The target was a DNA-binding transcriptional regulator of the PadR family from Actinomycetes. Its site spanned helices, strands and loops, combining tyrosines and a small hydrophobic patch with numerous arginines.

Target sequence: MAPRNMTQAAFFVLTALADQPRHGYGILREVEELSEGAVQMRVGTLYGVLDRLTSDELIVLDREEVQQGRLRRYYRLTDEGTAALDAEAERLAAGASAAKKRIAEGRRSPGSAPGTTGTPATGHGLAGGLA

Starting 72-residue minibinder: SNLSPEEREKAREQIKEDYEEVYLDFLRDIAKTKKAIKNSSSKKERKKLKKLLKLRIQDAKNFVEEYKDKFV

Predicted starting complex, target first:
Amino acid sequence: MAPRNMTQAAFFVLTALADQPRHGYGILREVEELSEGAVQMRVGTLYGVLDRLTSDELIVLDREEVQQGRLRRYYRLTDEGTAALDAEAERLAAGASAAKKRIAEGRRSPGSAPGTTGTPATGHGLAGGLA
Amino acid sequence: SNLSPEEREKAREQIKEDYEEVYLDFLRDIAKTKKAIKNSSSKKERKKLKKLLKLRIQDAKNFVEEYKDKFV
């Protein structure tokens, strides 16, 4: 199956689950922290992302706990989710590296127009996808 | 997915319960922050906590609007 481009929200949700299982509110707060406030999801967006990631078998329900008479659901990465996150992280790192290299090369060519009017690579629009 | 009408309704009720649990977590977090402000001995830390409290209260208000739009 050809992987779909991972959304920024999905990337940060998977990242939030990479070190431990978390429940919905915990994921919401961890994404906010990891993105330095750039990703502030509505709760509906969070649960839409969780539903899609579950459907794609990238996360699963880890456990349910009863706390004060209420059910709390924890999610975790599957092996497939870990692999998808790792691949996306590598793509983003490569894109970031390429962007920095091109910026440096443009600064070394003072007689040429800066590449600011050049078309950014459309396939790397996710270079800022960590935001 | 090929969910039956019964399975779709159960999924919707589970989502509603998840939202309500998140709301309680917003409230718990607000209460924690208020307690930290009360117990802080540092003016700098208290100012930081008051800013956080305002953000969390706004988050809870935004959530209430979202809940109304979705379930009311």

The binder's first helix lay against target Tyr25, Tyr47 and the strand bearing Arg70, Arg72 and Arg73; its second met target Arg29, Glu32 and Arg42 to Gly44. Each candidate was compared with its parent, the best design up to that point. Nothing was measured experimentally: all structures and binding effects were computed.

## Candidate 1

Asp18Tyr/Glu21Gln replaced binder carboxylates paired with target Arg73 and Arg72, respectively. Binding was expected to decrease sharply relative to the parent. No reliable pose emerged; losing both salt bridges was a plausible cause, although the mutations were not separated.

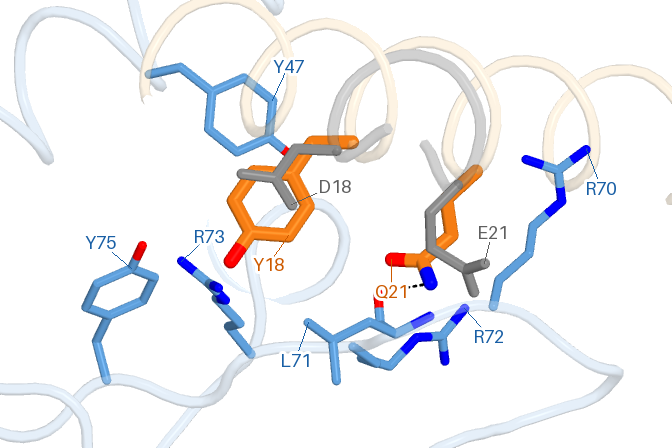
Asp18Tyr/Glu21Gln near target Tyr47, Arg72 and Arg73, with old side chains gray, new ones orange and target residues blue. Dashes in these pictures mark polar contacts in a single prediction; some don't hold up in repeat predictions, and the text doesn't count them.

## Candidate 2

Glu66Ser shortened a binder residue that rested against target Arg42 and Val43 and hydrogen-bonded to the backbone of Val43 and Gly44. The mutation was predicted to be very harmful. The binder's placement became uncertain, perhaps because serine could not reach that backbone.

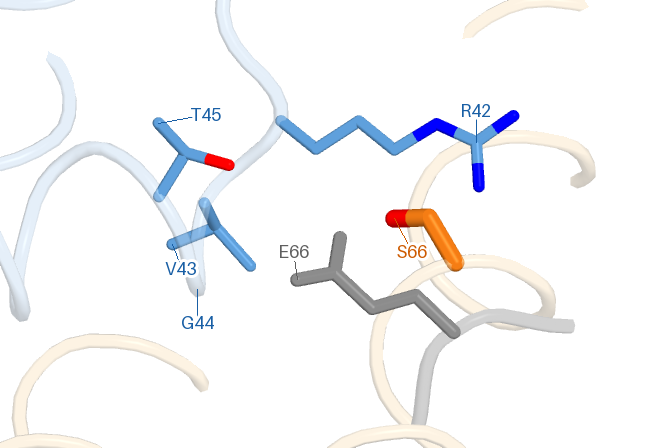
Glu66Ser beside target Arg42, Val43 and Gly44.

## Candidate 3

Asp25Val removed a binder carboxylate that touched target Tyr25 and paired with Arg72. Modelled binding deteriorated greatly, leaving no well-defined complex. Valine presumably offered nothing to replace the salt bridge.

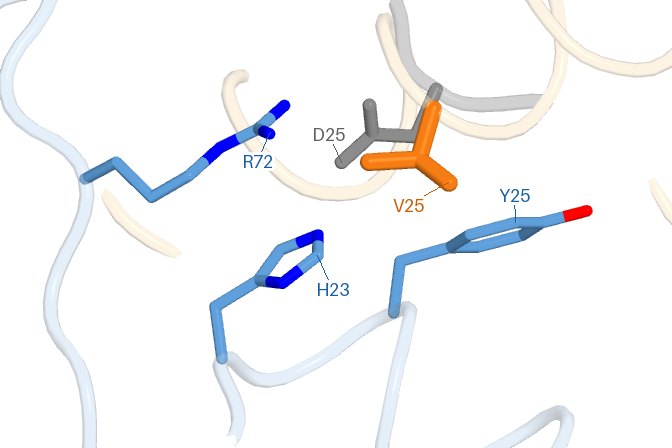
Asp25Val, superimposed on the parent's pose, with target His23, Tyr25 and Arg72.

## Candidate 4

Tyr19Ser removed a binder side chain that contacted target Val43 and hydrogen-bonded to the Gly44 backbone. Binding was expected to fall below the parent's. The pose was unresolved, but serine was probably too small to cover Val43.

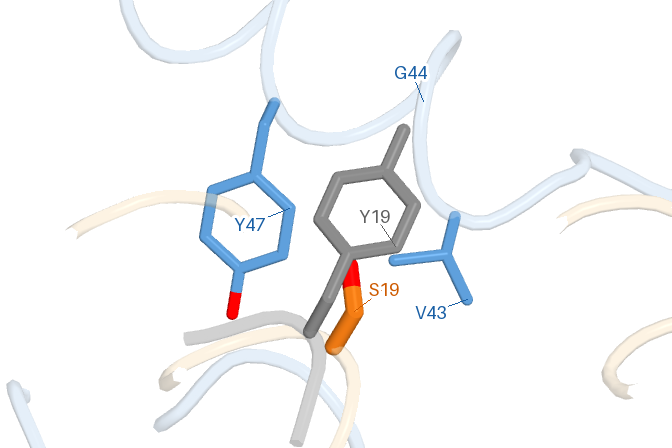
Tyr19Ser beside target Val43, Gly44 and Tyr47.

## Candidate 5

Phe26His/Arg28Tyr changed a binder ring lying against target Tyr25 and an arginine near the like-charged target Arg72. The pair was predicted to be severely detrimental. Without a dependable pose, contacts could not explain the loss or assign it to either mutation.

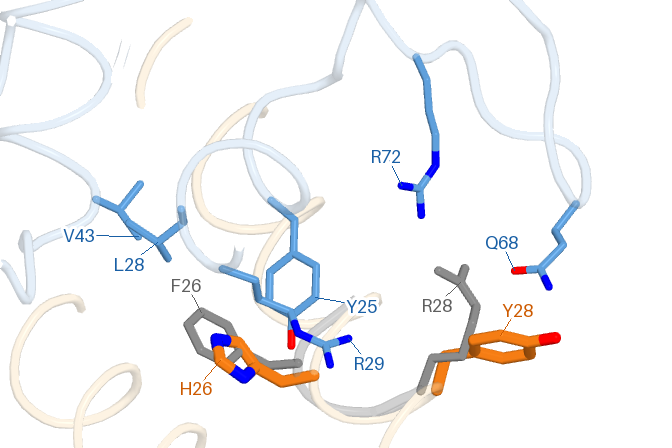
Phe26His/Arg28Tyr near target Tyr25, Gln68 and Arg72.

## Candidate 6

Phe26Met exchanged the binder ring facing target Tyr25 for a flexible thioether. Predicted binding improved greatly, and this candidate became the parent. Met26 kept the Tyr25 contact, while binder Val22 gained contact with target Tyr25 and lost it with Val43. Methionine may have fitted where a rigid ring hindered close packing.

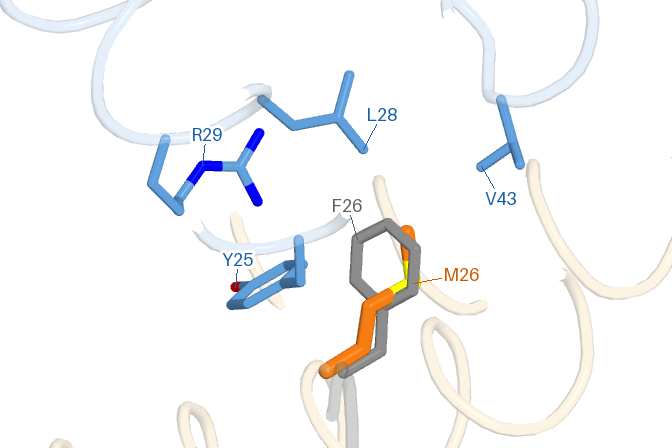
Phe26Met among target Tyr25, Leu28, Arg29 and Val43.

## Candidate 7

Ile15Arg altered a binder residue with no persistent target contact. Binding was expected to increase, and the mutation joined Met26 in the parent. Arg15 lay against target Tyr47 and formed a salt bridge with Asp51, while binder Tyr19 also reached Tyr47. Arginine's length and charge apparently extended the interface to an acidic spot in this largely basic site.

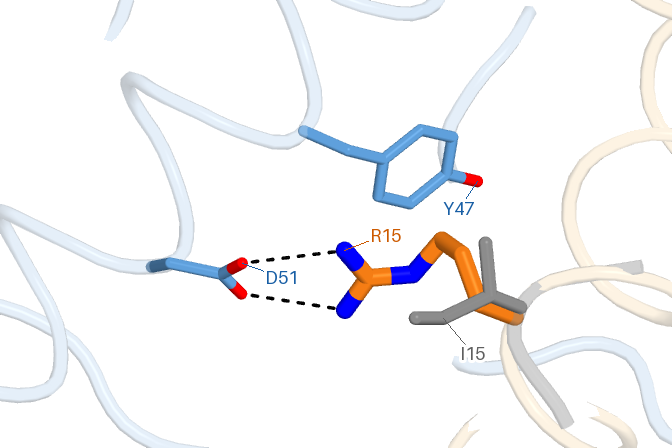
Ile15Arg beside target Tyr47 and Asp51.

## Candidate 8

Met26Trp enlarged the binder residue contacting target Tyr25. The change was computed to be harmful. Tryptophan touched target Leu28 and Val43 as well as Tyr25, suggesting that fit mattered more here than the extent of contact.

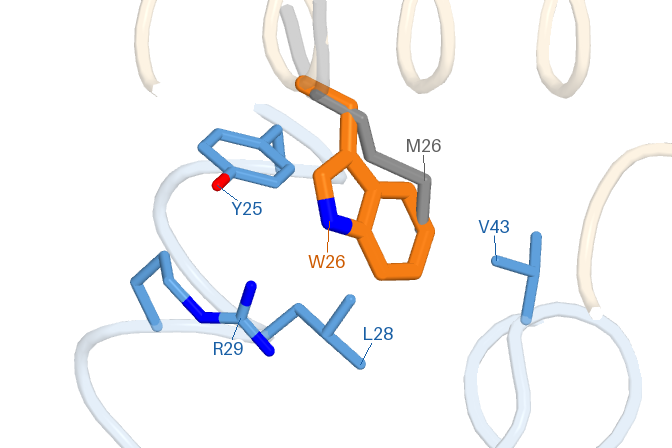
Met26Trp among target Tyr25, Leu28 and Val43.

## Candidate 9

Tyr19Val/Glu21Trp replaced the binder tyrosine touching target Val43, Gly44 and Tyr47 and the glutamate paired with Arg72. Modelled binding persisted essentially unchanged, and the parent was retained. Val19 preserved the hydrophobic contacts, while Trp21 spread over target Gln67 and Arg70 to Arg72, hydrogen-bonding to the Leu71 backbone. These gains may have offset the lost salt bridge and hydrogen bonds.

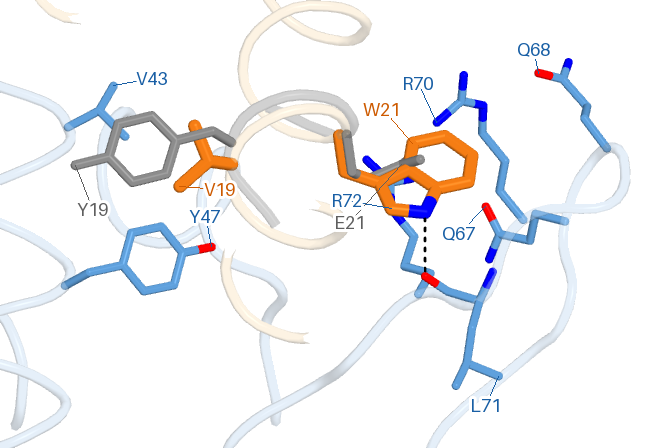
Tyr19Val/Glu21Trp with target Val43, Tyr47, Leu71 and Arg72.

## Candidate 10

Tyr19Ile/Asp59Tyr changed the same binder tyrosine and an aspartate paired with target Arg29. Binding was expected to decrease. Ile19 still touched target Val43 and Tyr47 but lacked the Gly44 hydrogen bond. Tyr59 met target Glu32, which lost its salt bridge to binder Arg56. Disrupted charge pairing along the second helix may have contributed, though neither mutation was tried alone.

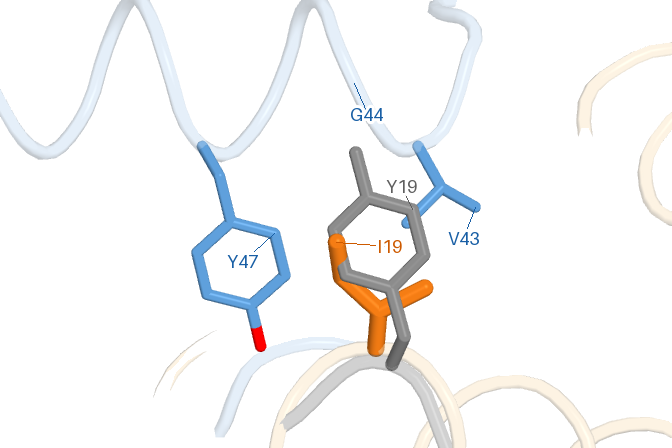
Tyr19Ile beside target Val43, Gly44 and Tyr47.

## Candidate 11

Met26Trp/Phe63Lys altered binder residues resting on target Tyr25 and Val43, respectively. The combination was predicted to be very harmful. Trp26 contacted target Tyr25 and Leu28, and Lys63 remained against Val43. Because Met26Trp alone cost less, lysine probably added a penalty by placing charge against a hydrophobic surface.

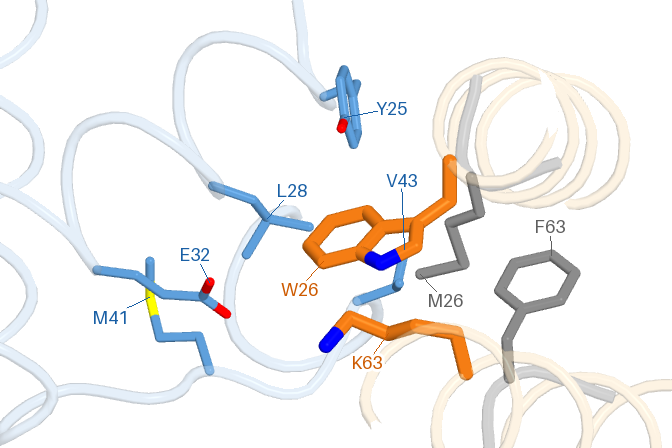
Met26Trp/Phe63Lys near target Tyr25, Leu28 and Val43.

## Candidate 12

Leu24Asp introduced a charge where the binder touched target Arg70. Predicted binding remained about the same, and the mutation was not kept. Asp24 added a salt bridge to Arg70, whose benefit may have been cancelled by the cost of desolvation.

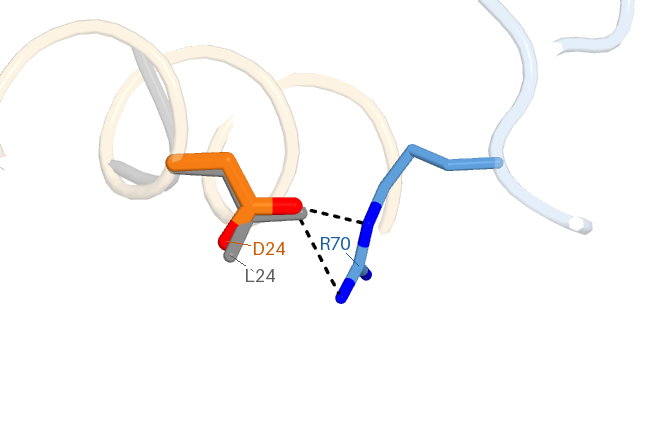
Leu24Asp beside target Arg70.

## Candidate 13

Glu66Tyr replaced the binder carboxylate that, in this parent, engaged both target Arg42 and the Val43 and Gly44 backbone. Binding was expected to drop steeply. Tyr66 merely rested on Gly44, and binder Tyr19 lost its hydrogen bond there. Together with Glu66Ser, this suggested a need for glutamate's reach and hydrogen-bond acceptors.

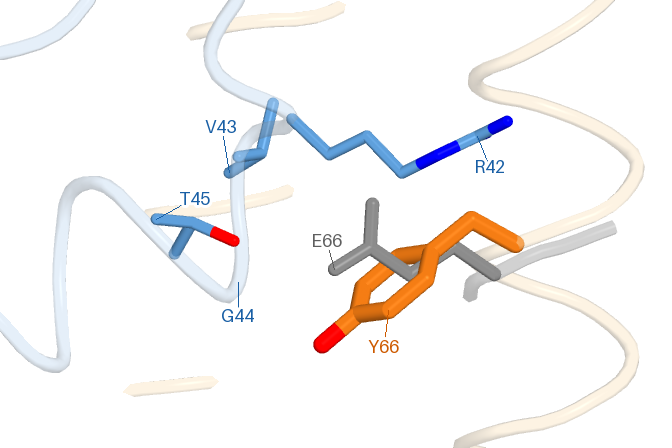
Glu66Tyr beside target Arg42, Val43 and Gly44.

## Candidate 14

Gln14Tyr/Val22Asp changed a binder glutamine touching target Arg73 and a valine against Gly24 and Tyr25. The pair was computed to be detrimental. Tyr14 retained the Arg73 contact and Asp22 hydrogen-bonded to target Tyr47 and the Tyr25 backbone, but binder Glu66 lost its bond to Val43. Partly burying a carboxylate may have outweighed the new bonds, although its effect was not isolated.

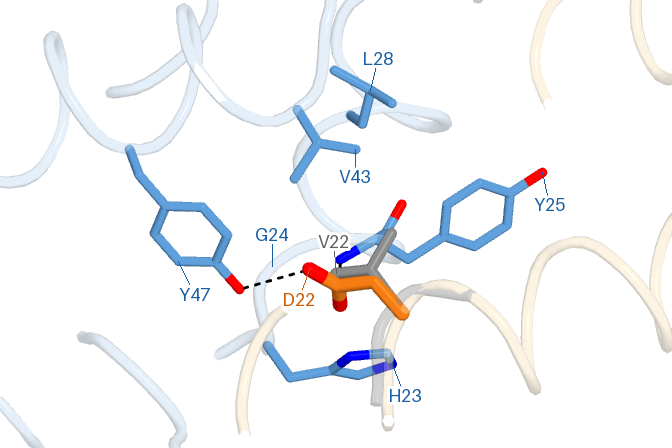
Val22Asp among target Gly24, Tyr25 and Tyr47.

## Candidate 15

Glu20Ser/Phe63Ala shortened a binder glutamate paired with target Arg70 and a phenylalanine lying on Val43. Modelled binding improved, and both mutations passed into the parent. The smaller residues only grazed their former partners, but binder Glu17 gained a hydrogen bond to the target Leu71 backbone, and binder Asn62 met Arg42. The helices may have settled more favorably, with neither mutation individually accountable.

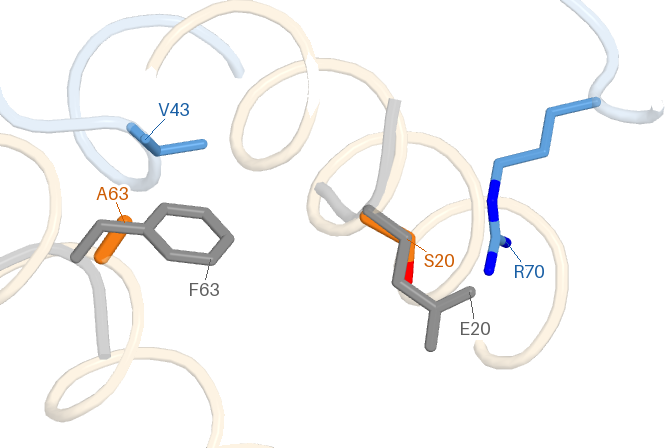
Glu20Ser/Phe63Ala with target Val43 and Arg70.

## Candidate 16

Arg15Glu reversed the charge of a binder residue that touched target Tyr47, paired with Asp51 and lay near Arg73. Binding was expected to decrease. Glu15 made no lasting target contact, and binder Glu17 lost its bond to Leu71, consistent with a preference for positive charge opposite Asp51.

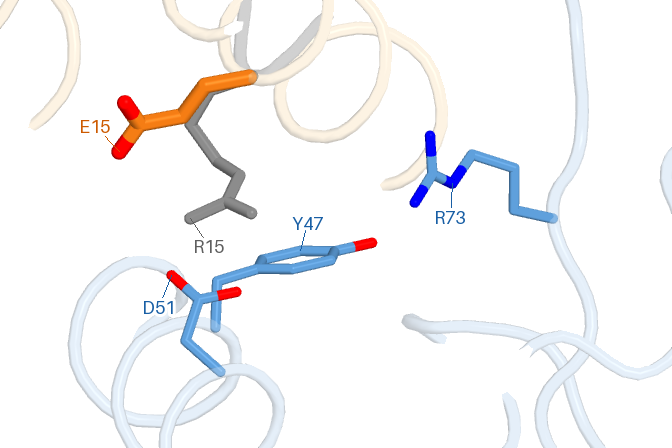
Arg15Glu near target Tyr47, Asp51 and Arg73.

## Preferences of the site

Candidate 15, carrying Ile15Arg/Glu20Ser/Phe26Met/Phe63Ala, ranked highest. Its interface was modelled with confidence, and its predicted binding far exceeded that of the starting design.

Final sequence: SNLSPEEREKAREQRKEDYSEVYLDMLRDIAKTKKAIKNSSSKKERKKLKKLLKLRIQDAKNAVEEYKDKFV

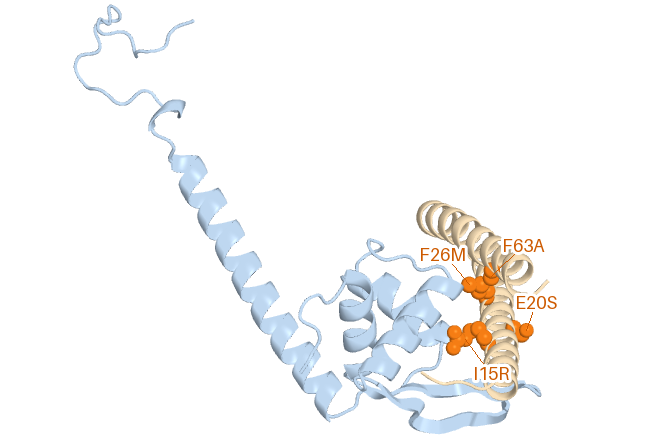
The final complex, with the target pale blue, the binder pale orange and side chains differing from the start as orange spheres.

The predictions favored flexible, hydrophobic methionine at binder position 26 against target Tyr25, arginine at 15 opposite Tyr47 and Asp51, and glutamate at 66 against the Val43 and Gly44 backbone. They also favored aspartate at 25 facing target Arg72 and a side chain at 19 large enough to cover Val43. Paired mutations gave more tentative support to acids at binder positions 18 and 59, valine at 22, and small residues at 20 and 63, while position 24 accepted leucine or aspartate. The models disfavored aromatic rings at 26, lysine at 63, an acid at 15 and replacement of Glu66, and additional contacts alone did not ensure stronger predicted binding.